# Reading a minibinder interface on a plant BTB/POZ and MATH protein

The target is BTB/POZ and MATH domain-containing protein 2-like from Triticinae, possibly only one domain of it.

Target sequence: MATNSTSAASHAKCLPKTSSRCITPTFTSTHDFEITIYPLLEGIGVEKLVSSTVFTVGGFKWTISFFPDGVRHGSFGNASAFLNCLSPEKDVRGRFTLNLLGKSGAQVTKFDEIEYTFTAECIYRGYPQFVDRSRLRSVSLENNGSVTIRCVLTVIGEPYTEGKRAILPPPPLPILCESKKFVIRNLAAPLKKSKHAKIGLGGEVDAVLTDYLSGSA

Starting minibinder, 63 residues: MKREPLASVKLPYYKVTLYRNLKTGKKFAVLINKSPLPIPKKIKERILRKYAKYLLKEYKKRQ

Predicted structure:
């Protein structure tokens, strides 16, 4: 620290030290999706799912999807579970686990945390091989037919900067929904299914929306 | 409807194909969800707009 500054009488002024800090907010929550009488779901078919209610973490909406007979034909022998982001207007950075709970809430599985950026192109992530179905049946029978999928999810929000030495009015709230300049996309495809998603009257085509896109050539 | 494919792109969870309507000559895009999970309507619209523009650009390069 230099203290060789001129005296106050011969100096225009000595401005106060200023500072700022960058804050990256995080939001963590747990959602438990209980499946009562799991044996009633066995055999509903590959690619068939049940879904949790919608829950909110970090201002975004989420669901858990559970596939008792697996998300794809290559998952036979395993149930599958996925976390879905339903709020696609911007990319969402998250860290999460999905684990199976059994009797007395005991955690039966122990997966490493997944870091993932949810985007409009990739709205879900999870475990095609979540738990072996015979193990899942055993766990449910020890717990009156019930199993629970626990999601622990941390959403990493947008960083913002605040100053500390202001005597001014409080700064406006940061804009957390600014357009991002760069998005790290995880284009690794965990799942592939030959299903059509349709909008409208049961046609296979989104033609009504896209006719405006094709109008000139 | 009668249509011919002009270009397509495969994404992790979608396939988007650009078509020409053989009756009207107009171009349009179709999104197929390649996963068992439902996709919110606003996501489908965003993906369609983004990749229809991309496919038109790529198709014109080949003319």

All structures and binding effects here are inferred by computation, not observed in experiments.

The starting design sits mainly against the target's A120–Y124 loop. Binder P12, Y13 and Y14 line this loop, while P36 and L37 reach target F67. From the binder's helix, I43 meets target P88, A120 and I123, R46 hydrogen-bonds to the backbone of target P88 and E89, and K50 and Y51 engage target E121.

Each variant is compared with the parent sequence, the best design up to that point.

## 1. Y13Q

Y13Q is predicted to be beneficial. The loop tyrosine lies against target E121, C122 and Y124 and hydrogen-bonds to the Y124 backbone. Glutamine still touches C122 and Y124 but bonds to the I123 backbone instead.

The binder also repositions: its F28 reaches target D206, A29 pairs backbones with target V208, and K44 forms a salt bridge with target D211, although P36 leaves target V71. The slimmer side chain may permit this broader fit. Y13Q is carried forward.

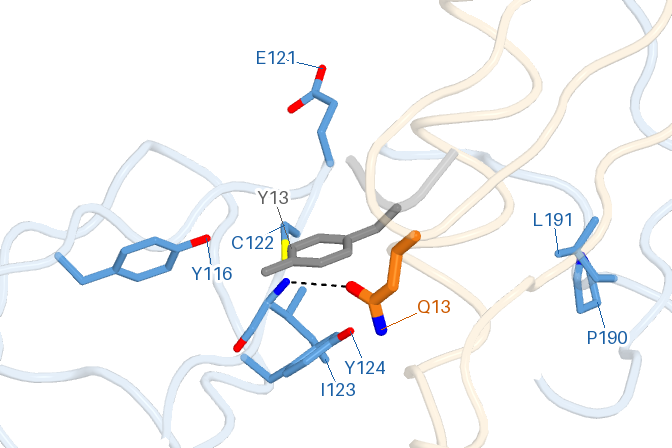
Y13Q near target E121, C122, I123 and Y124, with the old side chain gray, the new one orange and target residues blue. Throughout, dashed lines are the polar contacts of just the one model drawn; the text counts only contacts that most of the models share.

## 2. I32T

I32T is predicted to be neutral. On the binder's third strand, isoleucine only grazes target T210, and threonine brushes T210 and A217. So marginal a contact probably gains little from either a hydrocarbon or a hydroxyl. The parent sequence keeps I32.

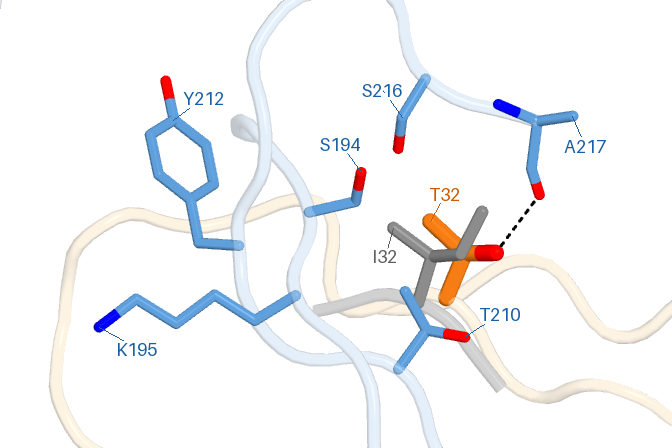
I32T with target T210, Y212 and A217.

## 3. F28Y

With F28Y, the modelled interface is essentially unchanged. Either ring on the third strand rests against target D206, and the added hydroxyl makes no new hydrogen bond. Binder L56 loses touch with target E204 at no evident cost. F28 stays.

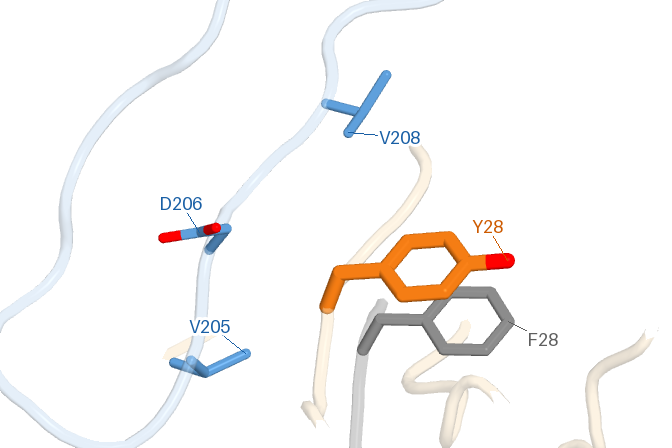
F28Y beside target V205, D206 and V208.

## 4. I32Y

I32Y ranks level with the parent sequence. Tyrosine gives up isoleucine's faint touch on target T210 and finds no lasting partner. As the binder moves, its Q13 and S35 gain hydrogen bonds to target Y124 and P36 regains target V71, while L31 loses target L209 and T210. These changes may cancel, and the substitution is not kept.

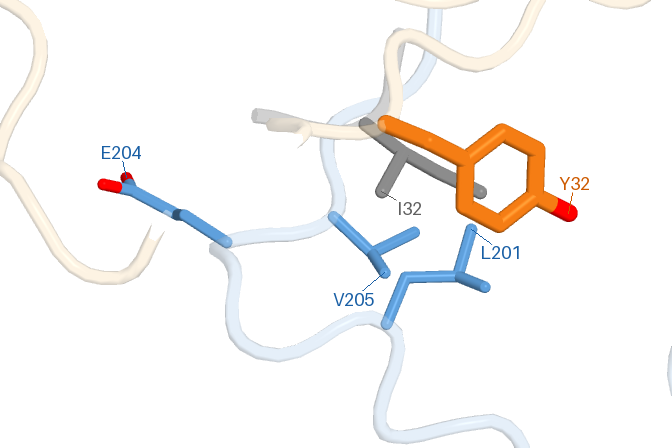
I32Y with target L201, E204 and V205, the old binder overlaid on the new pose.

## 5. Y14F

Y14F is predicted to bind worse. Tyrosine on the second strand hydrogen-bonds to the backbone of target A120 and lies against E121. With phenylalanine, the complex cannot be placed reliably, so there are no new contacts to compare. Possibly a bulky ring suits this polar spot poorly without a hydroxyl to compensate. The variant is set aside.

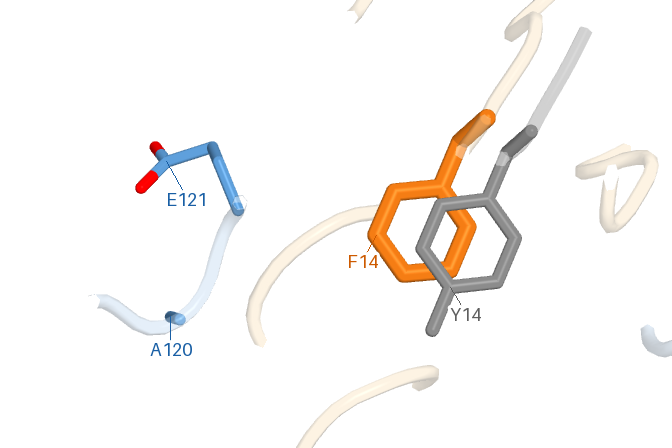
Y14F next to target A120 and E121.

## 6. Y14S

Y14S is predicted to bind much better. Serine abandons tyrosine's contacts with target A120 and E121 and makes no persistent ones itself. Elsewhere, binder K27 pairs backbones with target E204, V30 meets target T210 and P36 meets target V71, while binder L31, I39 and I47 lose contacts.

Tyrosine's hydrogen bond is evidently dispensable. Read alongside Y14F, this suggests that removing the ring lets the rest of the binder settle more favorably. Y14S joins Y13Q in the parent sequence.

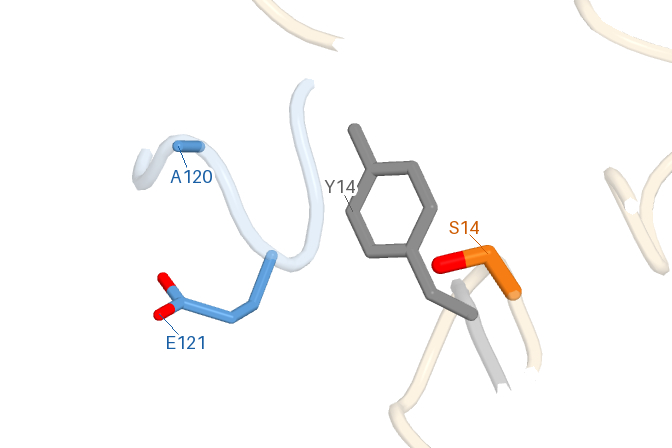
Y14S next to target A120 and E121.

## 7. I43A

I43A is expected to hurt. Both side chains touch target P88 and A120 from the helix, but alanine presumably fills this nonpolar space less well. The binder shifts, and its R46 gains a salt bridge with target D91. However, the backbone bonds from binder Q13 to target E121 and from binder K27 to target E204 disappear. I43 is retained.

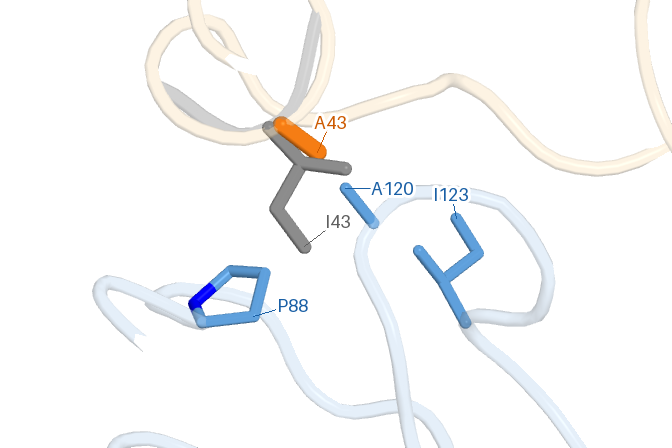
I43A among target P88, A120 and I123, the old binder overlaid on the new pose.

## 8. E45Y

The modelled interface deteriorates sharply with E45Y. Glutamate and tyrosine both contact target L209 from the helix, so the local pairing explains little. The binder moves, losing the same Q13 and K27 backbone bonds and the contact between its V30 and target T210. A rigid ring may be too bulky here, even beside a hydrophobic partner. E45 stays.

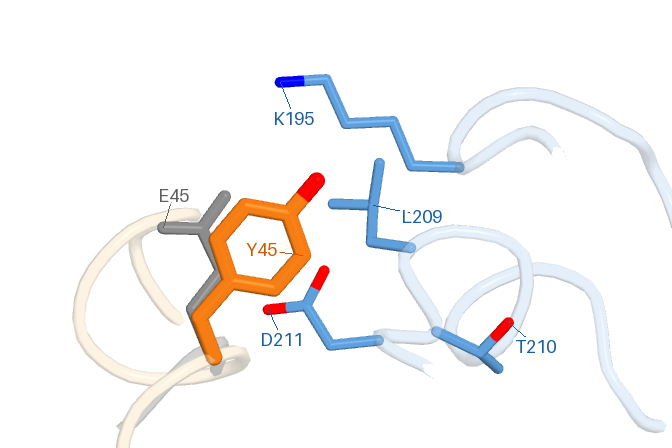
E45Y near target K195, L209, T210 and D211, the old binder overlaid on the new pose.

## 9. L37E

L37E ranks far worse. The loop leucine nestles among target F67, F82 and Y124, whereas the glutamate variant yields no dependable binding arrangement. Burying a carboxylate among aromatic rings strips away its water without supplying a countercharge, a likely reason for the result. The substitution is dropped.

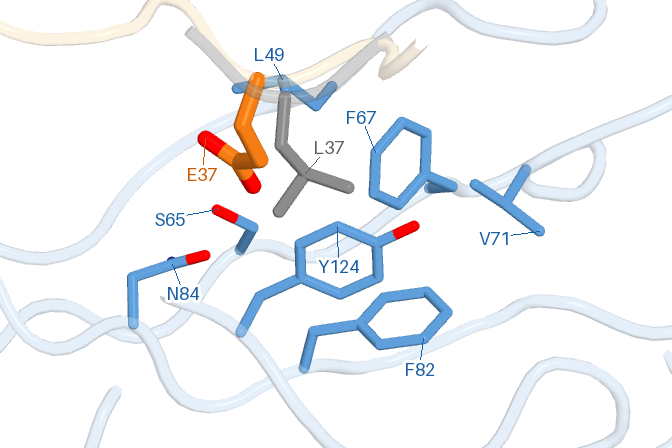
L37E with target F67, F82 and Y124, the variant overlaid on the earlier design's pose.

## 10. L37I

The modelled interface improves with L37I. Isoleucine preserves leucine's contacts with target F67, F82 and Y124 and adds I123. The binder adjusts its position, bringing L48 against target I199 and taking V30 off target T210. The two side chains are equally large and both nonpolar, so the gain probably reflects shape, with isoleucine's earlier branch fitting the pocket more closely. L37I enters the parent sequence.

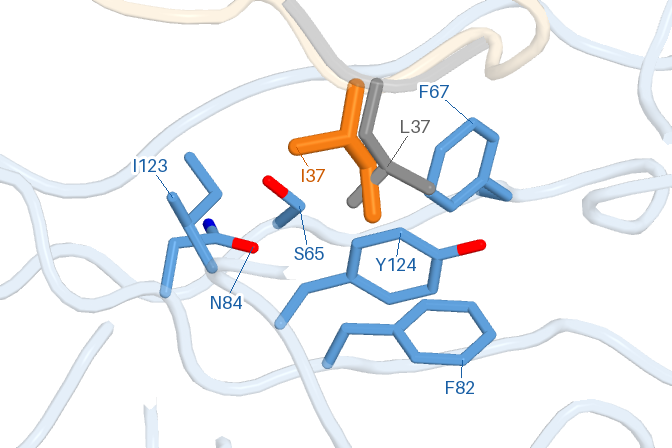
L37I among target F67, F82, I123 and Y124, the old binder overlaid on the new pose.

## 11. K60R

K60R is expected neither to help nor to hurt. Near the end of the helix, both residues form a salt bridge with target E204, so either positive group appears adequate. Binder V30 regains target T210 while L56 loses target E204. Lysine is kept.

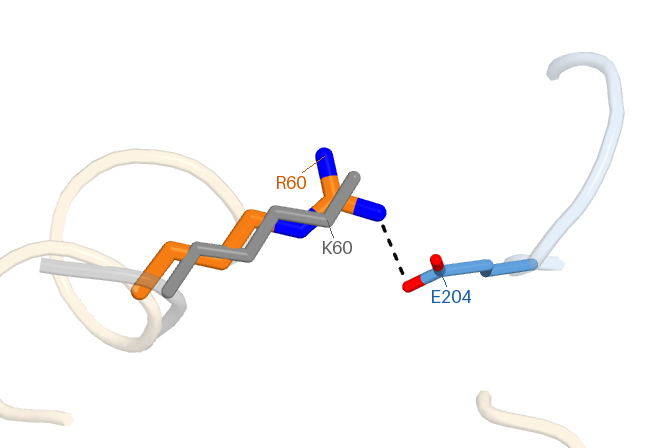
K60R with target E204.

## 12. I32H

The prediction for I32H is neutral. In the current parent sequence, isoleucine touches target L213, and histidine touches Y212 instead. Binder Q13 trades its backbone bond with target E121 for a bond to the Y124 backbone. Together with the threonine and tyrosine variants, this suggests a tolerant position. I32 remains.

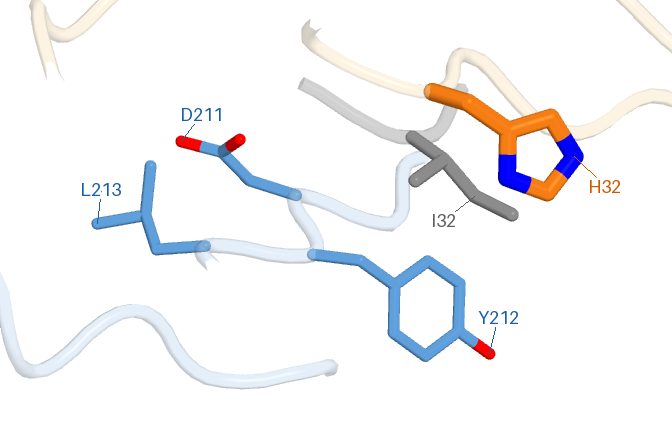
I32H beside target D211, Y212 and L213.

## 13. R3I

R3I is predicted to be deleterious. Neither residue, on the first strand, makes sustained contact with the target. The binder nevertheless shifts: its Q13 and S35 gain hydrogen bonds to target Y124, and Q13 loses its backbone bond to target E121. I32H makes a similar exchange without penalty, so the contacts do not explain this result. R3 is retained.

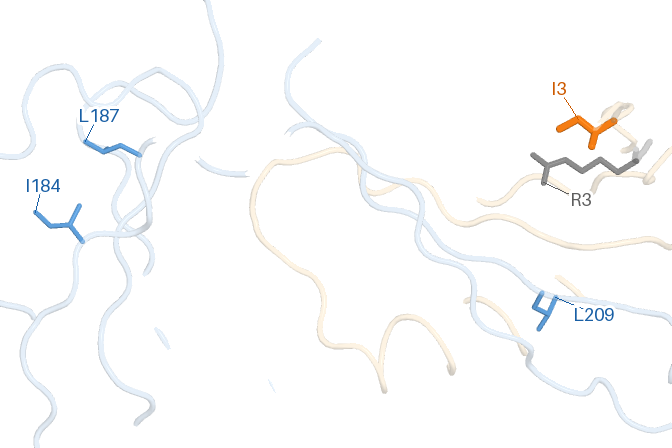
R3I with target I184, L187 and L209.

## 14. V30F

V30F makes no appreciable difference to predicted binding. Valine on the third strand has no stable partner in the parent sequence, whereas phenylalanine reaches target V208 and T210. Extra contact does not automatically improve a design, and the variant is not adopted.

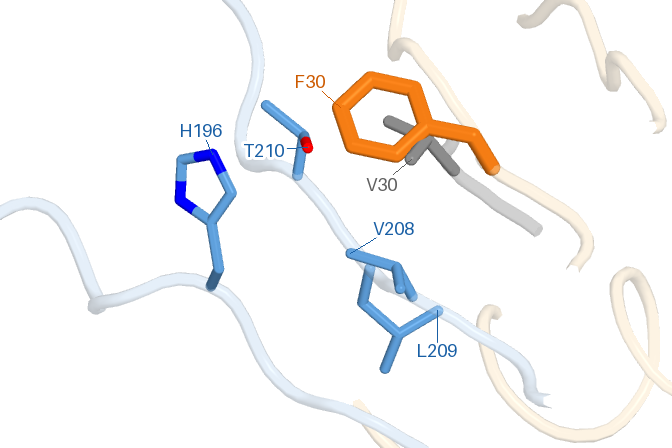
V30F near target H196, V208, L209 and T210.

## 15. L56A

L56A ranks worse. The helix leucine leans on target E204, while alanine only skims V205. Binder K60 loses its salt bridge to target E204, and Q13 again exchanges target E121 for a bond to Y124. Since the L56–E204 contact also disappears in neutral variants, leucine's bulk may matter more for positioning the helix than for that particular contact. L56 stays.

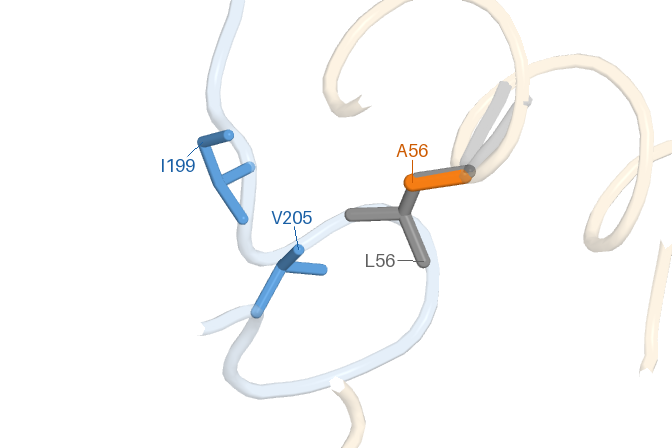
L56A near target I199 and V205, the old binder overlaid on the new pose.

## The resulting design

The best design is Y13Q+Y14S+L37I. It is predicted to bind far better than the start, with a confidently modelled interface.

Final sequence: MKREPLASVKLPQSKVTLYRNLKTGKKFAVLINKSPIPIPKKIKERILRKYAKYLLKEYKKRQ

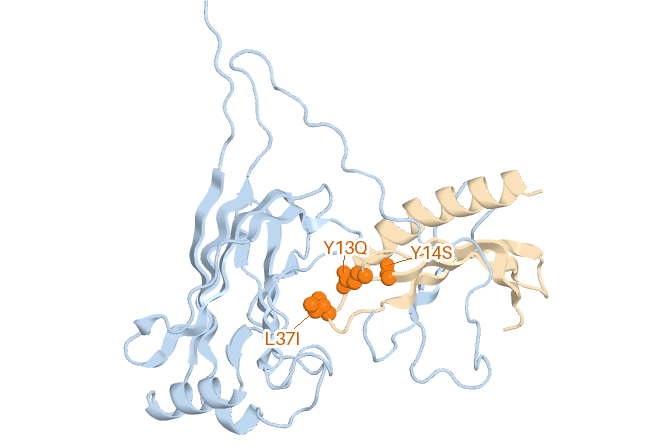
The whole final complex, with the target pale blue, the binder pale orange and the side chains changed by Y13Q+Y14S+L37I as orange spheres.

## What this target wants from a binder

The predictions favor a branched hydrophobic residue at binder position 37, with isoleucine preferred to leucine in the pocket formed by target F67, F82, I123 and Y124. They also favor a substantial nonpolar side chain at position 43, against target P88, A120 and I123. Beside the target's A120–Y124 loop, they prefer glutamine at binder position 13 and a small serine at 14 to the original tyrosines.

Polar contacts surround this core in the final model. Binder R46 bonds to the backbone of target P88 and E89, and K50 and Y51 engage target E121, although no variant tests these binder positions. At a second patch, binder K27 pairs backbones with target E204 and D206, while L56 and K60 meet E204. Leucine is favored over alanine at 56, and lysine or arginine serves at 60.

The predictions argue against glutamate at binder position 37, phenylalanine at 14, tyrosine at 45, alanine at 43 or 56 and, for unclear reasons, isoleucine at 3. Positions 28, 30 and 32 tolerate the substitutions tried but show no predicted gain.